# Designing a minibinder for L-2-haloalkanoic acid dehalogenase

The target is L-2-haloalkanoic acid dehalogenase from Bacillales.

Target sequence: MMITTIVFDLDGTLLDRDASLLRFVRDQYDRLSFHASAVDKELYVKRFVELDRRGYVWKDQVYQQLVVEFGLPLPWEELLADYISGFQHHCVGFPNLHEALGGLKSRGLKLGLISNGYGEFQFNNIRGLGIEHYFDIVVISEWEGLRKPDPRIFNNTLHRLESKSEESIYVGDHPVNDITASRDVGMKGIWKRDLYYDRNFARDGEIGDLIEIMDFIEN

Starting binder: NESFDFSSEFFYNMSESSLRKFLLRLQESFLKAFEKRNKKKGGSLSPKVEELKKLLEYYKKNSEKMSKKEMLKNFNEFMKVVQEILKH

Modelled complex:
Amino acid sequence: MMITTIVFDLDGTLLDRDASLLRFVRDQYDRLSFHASAVDKELYVKRFVELDRRGYVWKDQVYQQLVVEFGLPLPWEELLADYISGFQHHCVGFPNLHEALGGLKSRGLKLGLISNGYGEFQFNNIRGLGIEHYFDIVVISEWEGLRKPDPRIFNNTLHRLESKSEESIYVGDHPVNDITASRDVGMKGIWKRDLYYDRNFARDGEIGDLIEIMDFIEN
Amino acid sequence: NESFDFSSEFFYNMSESSLRKFLLRLQESFLKAFEKRNKKKGGSLSPKVEELKKLLEYYKKNSEKMSKKEMLKNFNEFMKVVQEILKH
């Protein structure tokens, strides 16, 4: 059983979205002088994260609510535009991100990335993490016209990599979109552990730290 | 509830009619906000605010013939101008 290819999800797998969001929101608070409106920073940040619901609430609604709730001195449109353009500057990778990706490349593995999302935003974040250069193929669902868990996005990616599914690992945090979907096309699904999700699903292994991926390539 | 992050499946999962309406309302909101901001600075509309207005007019005229991909490409162009305005 020889592994030649590893394909990664972005958010929650390589990019620590929770940490990135906190870093962005704190920076935005400071840059846009929210303190001048007597808004407590930690209360604002806590509320932002609650309203965001790990990305399930689109930021127009988050900012519309925050402007009203805290009496913010800027229109929600300006806050949203700042988010769209600025998030890329606050991307935080999970521990050992570059060591893990670099180690895989030095071993001659082909690396792919599949991300669901808005093409420009997601690509800016990939560049913001400084990880674009590790990947042989980057696939973003909006640009591709296909999304996870559609098997075609996985099969098309493997085809471009010239890789066989039985020689390929998919690493992701989402039980359905990443693990079940990749296993359904014949890849090994390795779960990047995330306490948000119930552990009751089939998988070929799991990791806590990205460097643990090495345990699956020399087996 | 149809709310989610840019980094999620938001745009991909919307129907063409829902996306068309959403992007229209969003672009209209941006234009209104930046027209108001421009008036506070005085003088005529800045070339960048006029550019937003032209992009919105183009979208209104053509969006029924656009695919989702084309709608999002148009929105990307609109947002680049928004970001240029916010740099100043």
């Amino acid at each position: 059983m020889m592994i030649t290819t590893i394909v990664f999800d972005l958010d929650g797998t390589l990019l620590d979205r929770d940490a990135s969001l906190l870093r962005f929101v704190r920076d935005q608070y400071d840059r846009l002088s929210f303190h001048a409106s007597a808004v407590d920073k930690e209360l604002y940040v806590k509320r932002f994260v609650e309203l965001d619901r790990r990305g399930y609430v689109w930021k127009d609604q988050v900012y519309q609510q925050l402007v009203v709730e805290f009496g913010l001195p800027l229109p929600w449109e300006e806050l949203l535009a700042d988010y769209i353009s600025g998030f890329q500057h606050h991307c935080v990778g999970f521990p050992n991100l570059h060591e893990a990706l670099g180690g895989l490349k030095s071993r001659g593995l082909k690396l792919g990335l599949i991300s669901n999302g808005y093409g420009e935003f997601q690509f800016n974040n990939i560049r913001g993490l400084g990880i674009e250069h590790y990947f042989d193929i980057v696939v973003i669902s909006e640009w591709e016209g296909l999304r996870k868990p559609d098997p075609r996005i996985f099969n098309n990616t493997l085809h471009r990599l010239e890789s066989k599914s039985e020689e390929s690992i998919y690493v992701g945090d989402h039980p359905v979109n990443d693990i079940t979907a990749s296993r359904d096309v014949g890849m090994k699904g390795i779960w990047k552990r995330d306490l948000y999700y119930d552990r009751n699903f089939a998988r070929d292994g799991e990791i806590g730290d990205l460097i643990e991926i090495m345990d699956f390539i020399e087996n | 509830n149809e709310s989610f992050d840019f980094s999620s499946e938001f745009f991909y999962n919307m129907s063409e009619s829902s996306l068309r309406k959403f992007l229209l309302r969003l672009q209209e909101s941006f234009l209104k906000a930046f027209e108001k901001r421009n008036k506070k600075k005085g003088g005529s509309l800045s070339p960048k605010v006029e550019e937003l207005k032209k992009l919105l007019e183009y979208y209104k005229k053509n969006s029924e013939k656009m695919s989702k991909k084309e709608m999002l490409k148009n929105f990307n162009e609109f947002m680049k101008v928004v970001q240029e305005i916010l740099k100043h």

All structures and changes in binding here come from computation, not experiment.

## 1. N13Q and A33Y

What do N13Q and A33Y do to the starting binder?

Predicted binding is about the same, so the start remains the template. On helix 1, Y33 extends alanine's contact with target E77 to P75 and E78, while loop residue Q13 finds no steady partner. Losses elsewhere, including a salt bridge to target K59, may offset the gains.

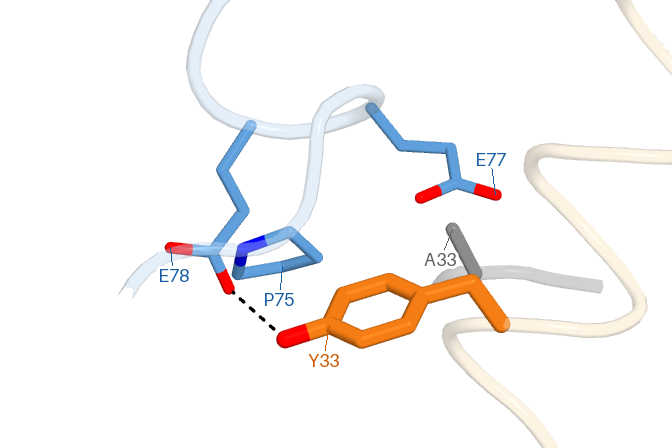
A33Y beside target P75, E77 and E78, with the old side chain gray, the new orange and the target blue. The close-ups each come from a single predicted structure, whose polar contacts are dashed; a bond that most other predictions lack is treated as absent in the text.

## 2. L72F

How does L72F, on helix 3, fare alone?

It gives a better predicted binder, which becomes the template. Leucine only grazes target Y118 and E142, whereas phenylalanine rests against both, probably because its broad ring reaches farther.

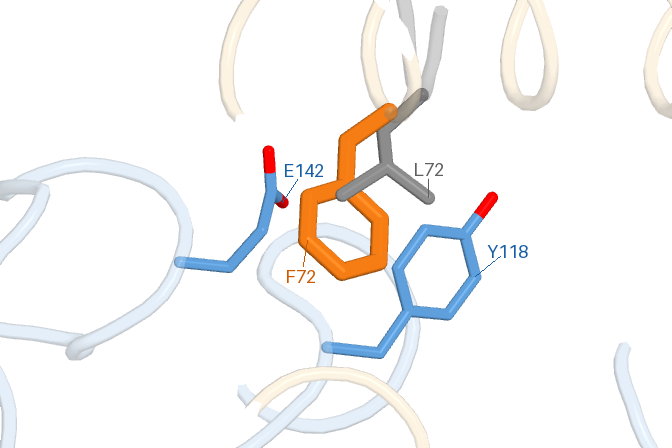
L72F beside target Y118 and E142.

## 3. F22Y and F72M

What follows from pairing F22Y with F72M?

This is a far poorer predicted binder. In the template, F22 on helix 1 meets target W58, and F72 meets target Y118 and E142. The variant cannot be placed reliably, so its contacts offer no explanation.

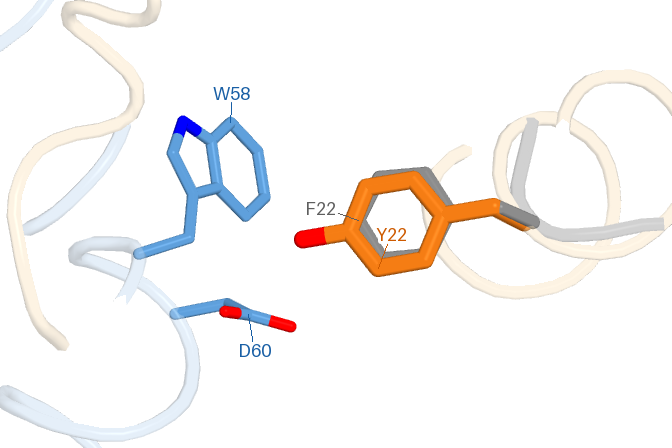
F22Y near target W58 and D60, overlaid on the template's pose.

## 4. E2K and Q83R

What happens when E2K and Q83R add positive charge?

A much poorer predicted binder results, with no dependable pose. Loop residue E2 has a backbone hydrogen bond with target Y56, and Q83 on helix 3 touches target S85. Either replacement could be responsible.

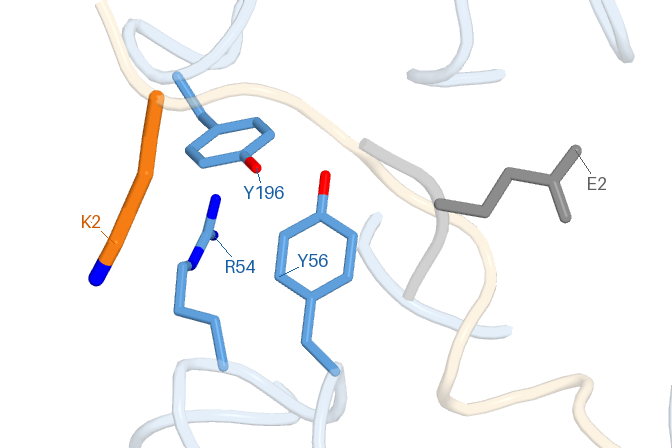
E2K near target R54, Y56 and Y196, overlaid on the template's pose.

## 5. E9R and F30I

How do E9R in the loop and F30I on helix 1 perform?

They make a poorer predicted binder, and the pose shifts. E9 hydrogen-bonds to target N116 and N177, whereas R9 approaches target R17 and R54, which may repel it. The smaller I30 keeps target E77 but loses L80.

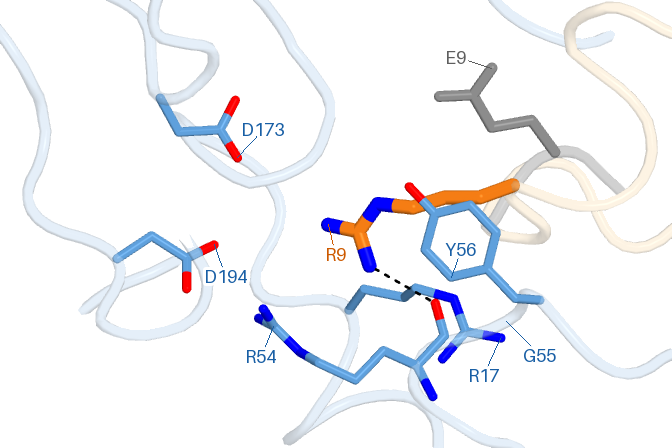
E9R near target R17, R54, G55 and Y56, with the old binder overlaid on the new pose.

## 6. E9R and F22R

What if E9R comes with F22R instead?

The variant is a poorer predicted binder. R22 still touches target W58 and adds a salt bridge to D60, but R9 trades glutamate's hydrogen bonds for contact with target D11. Both E9R variants suggest that arginine is unsuitable here, though neither isolates it.

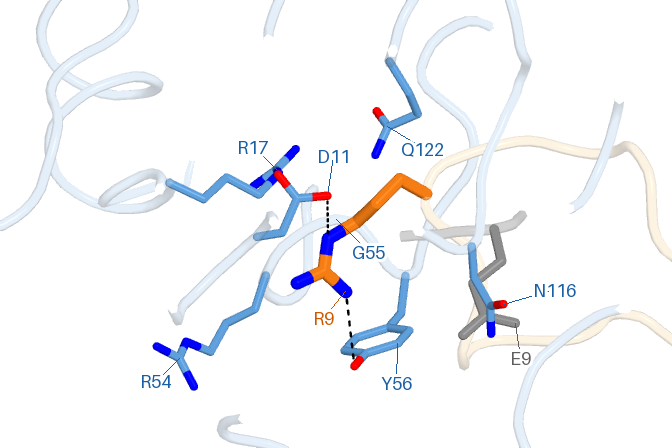
E9R near target D11, R17, R54 and N116.

## 7. F75L and L86Y

How does helix 3 take F75L and L86Y?

The pair yields a poorer predicted binder. Position 75 only brushes target Y118 either way, and Y86 adds target A81 to leucine's contact with E78. These local contacts do not explain the decline, though the binder's loop loses contacts with target G55 and F121.

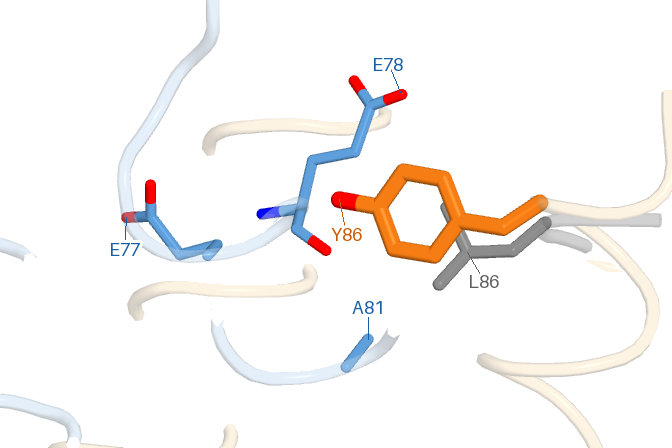
L86Y beside target E77, E78 and A81.

## 8. S63G and F72L

What comes of S63G with F72L?

It is a poorer predicted binder. L72 keeps target E142 but loses Y118, consistent with the ring's benefit in variant 2. Position 63 has no lasting target contact either way, although glycine could loosen helix 2.

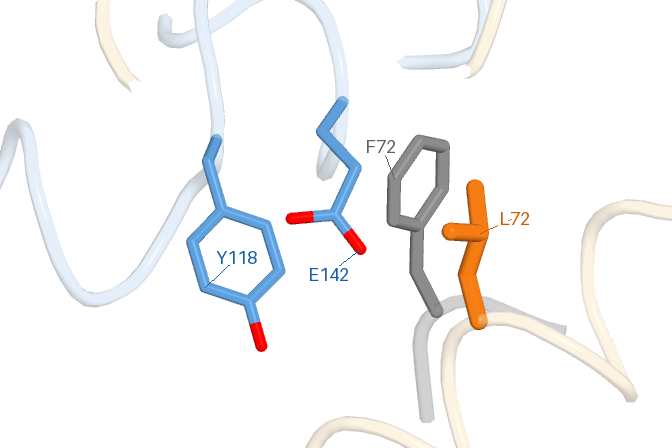
F72L beside target Y118 and E142.

## 9. Y12F and K69R

Do the conservative replacements Y12F and K69R matter?

They produce a better predicted binder, and both enter the template. In the loop, F12 stays against target S141, E142 and R147 but gives up tyrosine's hydrogen bonds to the G145 and L146 backbone. On helix 3, R69 hydrogen-bonds to the backbone of target W143, a residue lysine hardly reaches. That bond may outweigh the losses.

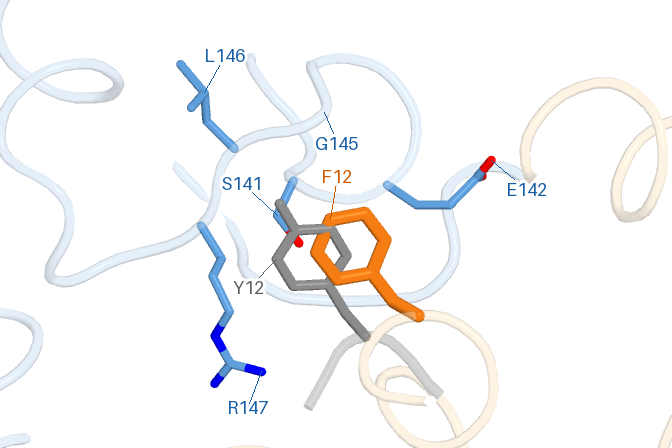
Y12F among target S141, E142, G145, L146 and R147.

## 10. F12V and F75I

What is the effect of F12V and F75I?

This variant is a far poorer predicted binder, and its placement is uncertain. Valine may be too short to cover target S141, E142 and R147 as F12 does. F75 scarcely touches target Y118, but might support the binder's own fold.

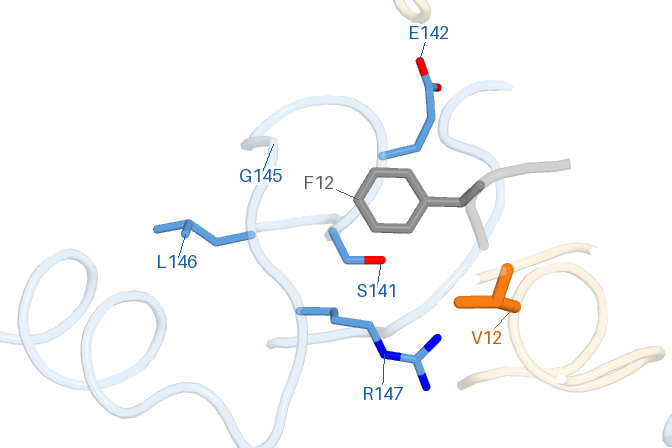
F12V near target S141, E142 and R147, overlaid on the template's pose.

## 11. F6S and E9D

How does the loop respond to F6S and E9D?

The result is a better predicted binder and the new template. Position 6 moves from target Y56 to F121. D9 loses glutamate's contact with target N116 but preserves the salt bridge to R147. Smaller side chains may let the loop settle more comfortably, though neither replacement is tested alone.

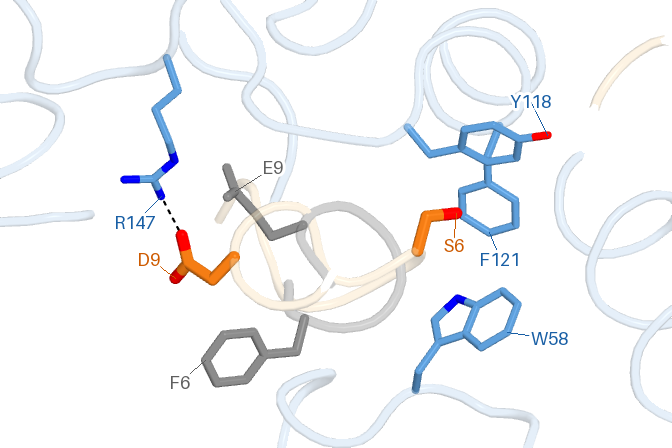
F6S and E9D near target W58, Y118, F121 and R147, with the old binder overlaid on the new pose.

## 12. F11W and F30M

Where do F11W and F30M lead?

They lead to a better predicted binder, which becomes the template. The pose shifts: loop position 11 leaves target W58 for G117 and Y118, and binder D9 gains a hydrogen bond to target S141. M30 retains phenylalanine's contacts with target E77, L80 and A81. The larger ring and flexible methionine may together favor this arrangement.

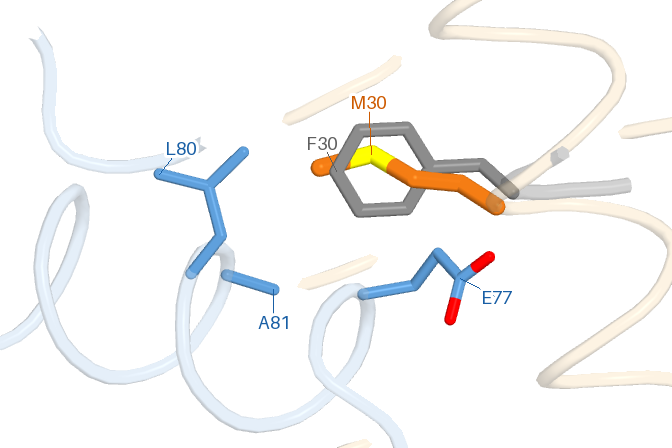
F30M beside target E77, L80 and A81.

## 13. S7R and Y59L

How do S7R and Y59L compare with the template?

They give a poorer predicted binder. Loop residue S7 only skims target N116 and R147; R7 forms a salt bridge with target D173 and hydrogen bonds with G55 and Y197, but sits near positively charged R54. That repulsion, and binder D9's lost bond to target S141, may cancel the gains. Position 59, on helix 2, has no steady target contact in either form.

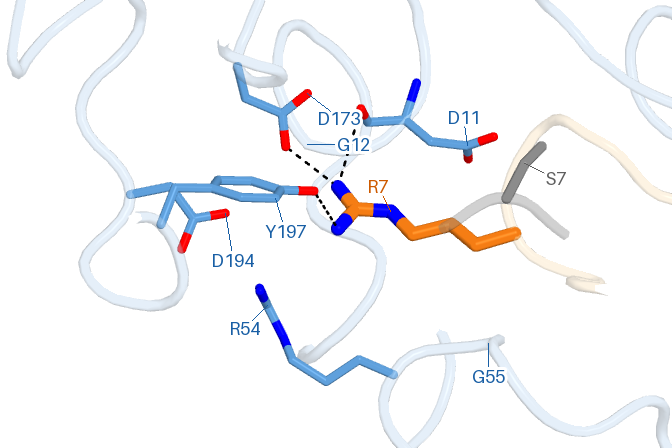
S7R near target R54, G55, D173 and Y197, with the old binder overlaid on the new pose.

## 14. F22Y and M30Y

What do two tyrosines on helix 1, F22Y and M30Y, bring?

The variant is a much poorer predicted binder. Y22 keeps target W58 and hydrogen-bonds to D60, while Y30 bonds to the backbone of target E77 and A81 but loses L80. The pose shifts and the loop loses target G117 and S141, perhaps costing more than the new bonds return.

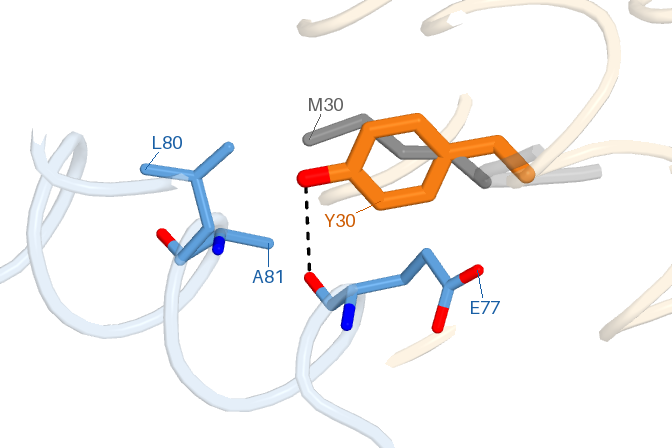
M30Y beside target E77, L80 and A81.

## 15. L26F and S29R

What happens with L26F and S29R on helix 1?

A far poorer predicted binder emerges, without a reliable pose. In the template, L26 lies against target W58 and W76, while S29 touches target W76 and hydrogen-bonds to E77. Larger side chains may crowd this patch.

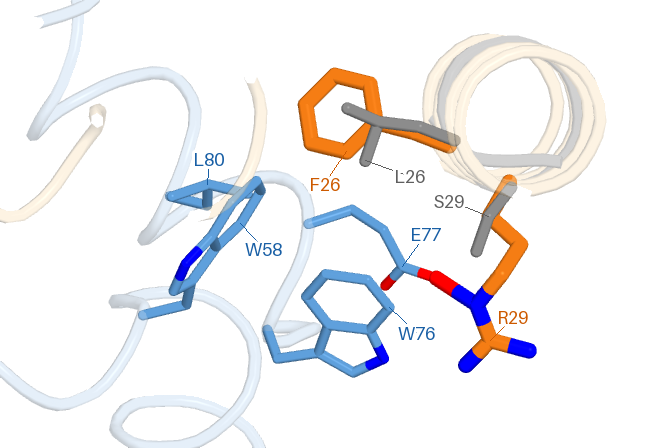
L26F and S29R near target W58, W76, E77 and L80, overlaid on the template's pose.

## What the predictions favor

Variant 12 is the best design and a far better predicted binder than the start, with a confidently modelled interface. It carries F6S, E9D, F11W, Y12F, F30M, K69R and L72F.

Final sequence: NESFDSSSDFWFNMSESSLRKFLLRLQESMLKAFEKRNKKKGGSLSPKVEELKKLLEYYKKNSEKMSKREMFKNFNEFMKVVQEILKH

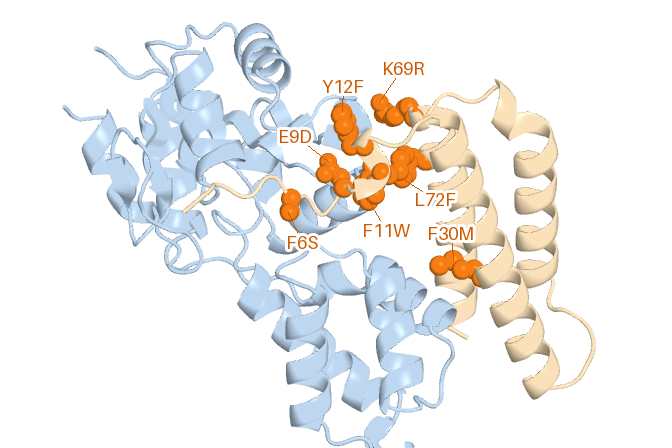
The final complex, with the target pale blue, the binder pale orange and changed side chains as orange spheres.

In the binder's loop, the predictions favor a small S6, an acid at 9 facing target R147, and aromatic rings at 10 to 12 covering target W58, Y118 and R147.

On helix 1, they favor nonpolar F22, L26 and M30 along target W58, W76, L80 and A81, with a small polar S29 beside target E77. Binder F34 and R37, never varied, meet target E78.

On helix 3, a ring at 72 against target Y118 and E142 has the clearest support, as the only replacement tested alone. Binder R69 and N76 supply hydrogen bonds nearby.

The evidence on what to avoid comes from pairs and is less certain. It points away from arginine at 7 or 9, tyrosine at 22 or 30, extra bulk at 26 and 29, and removing the rings at 12 or 75.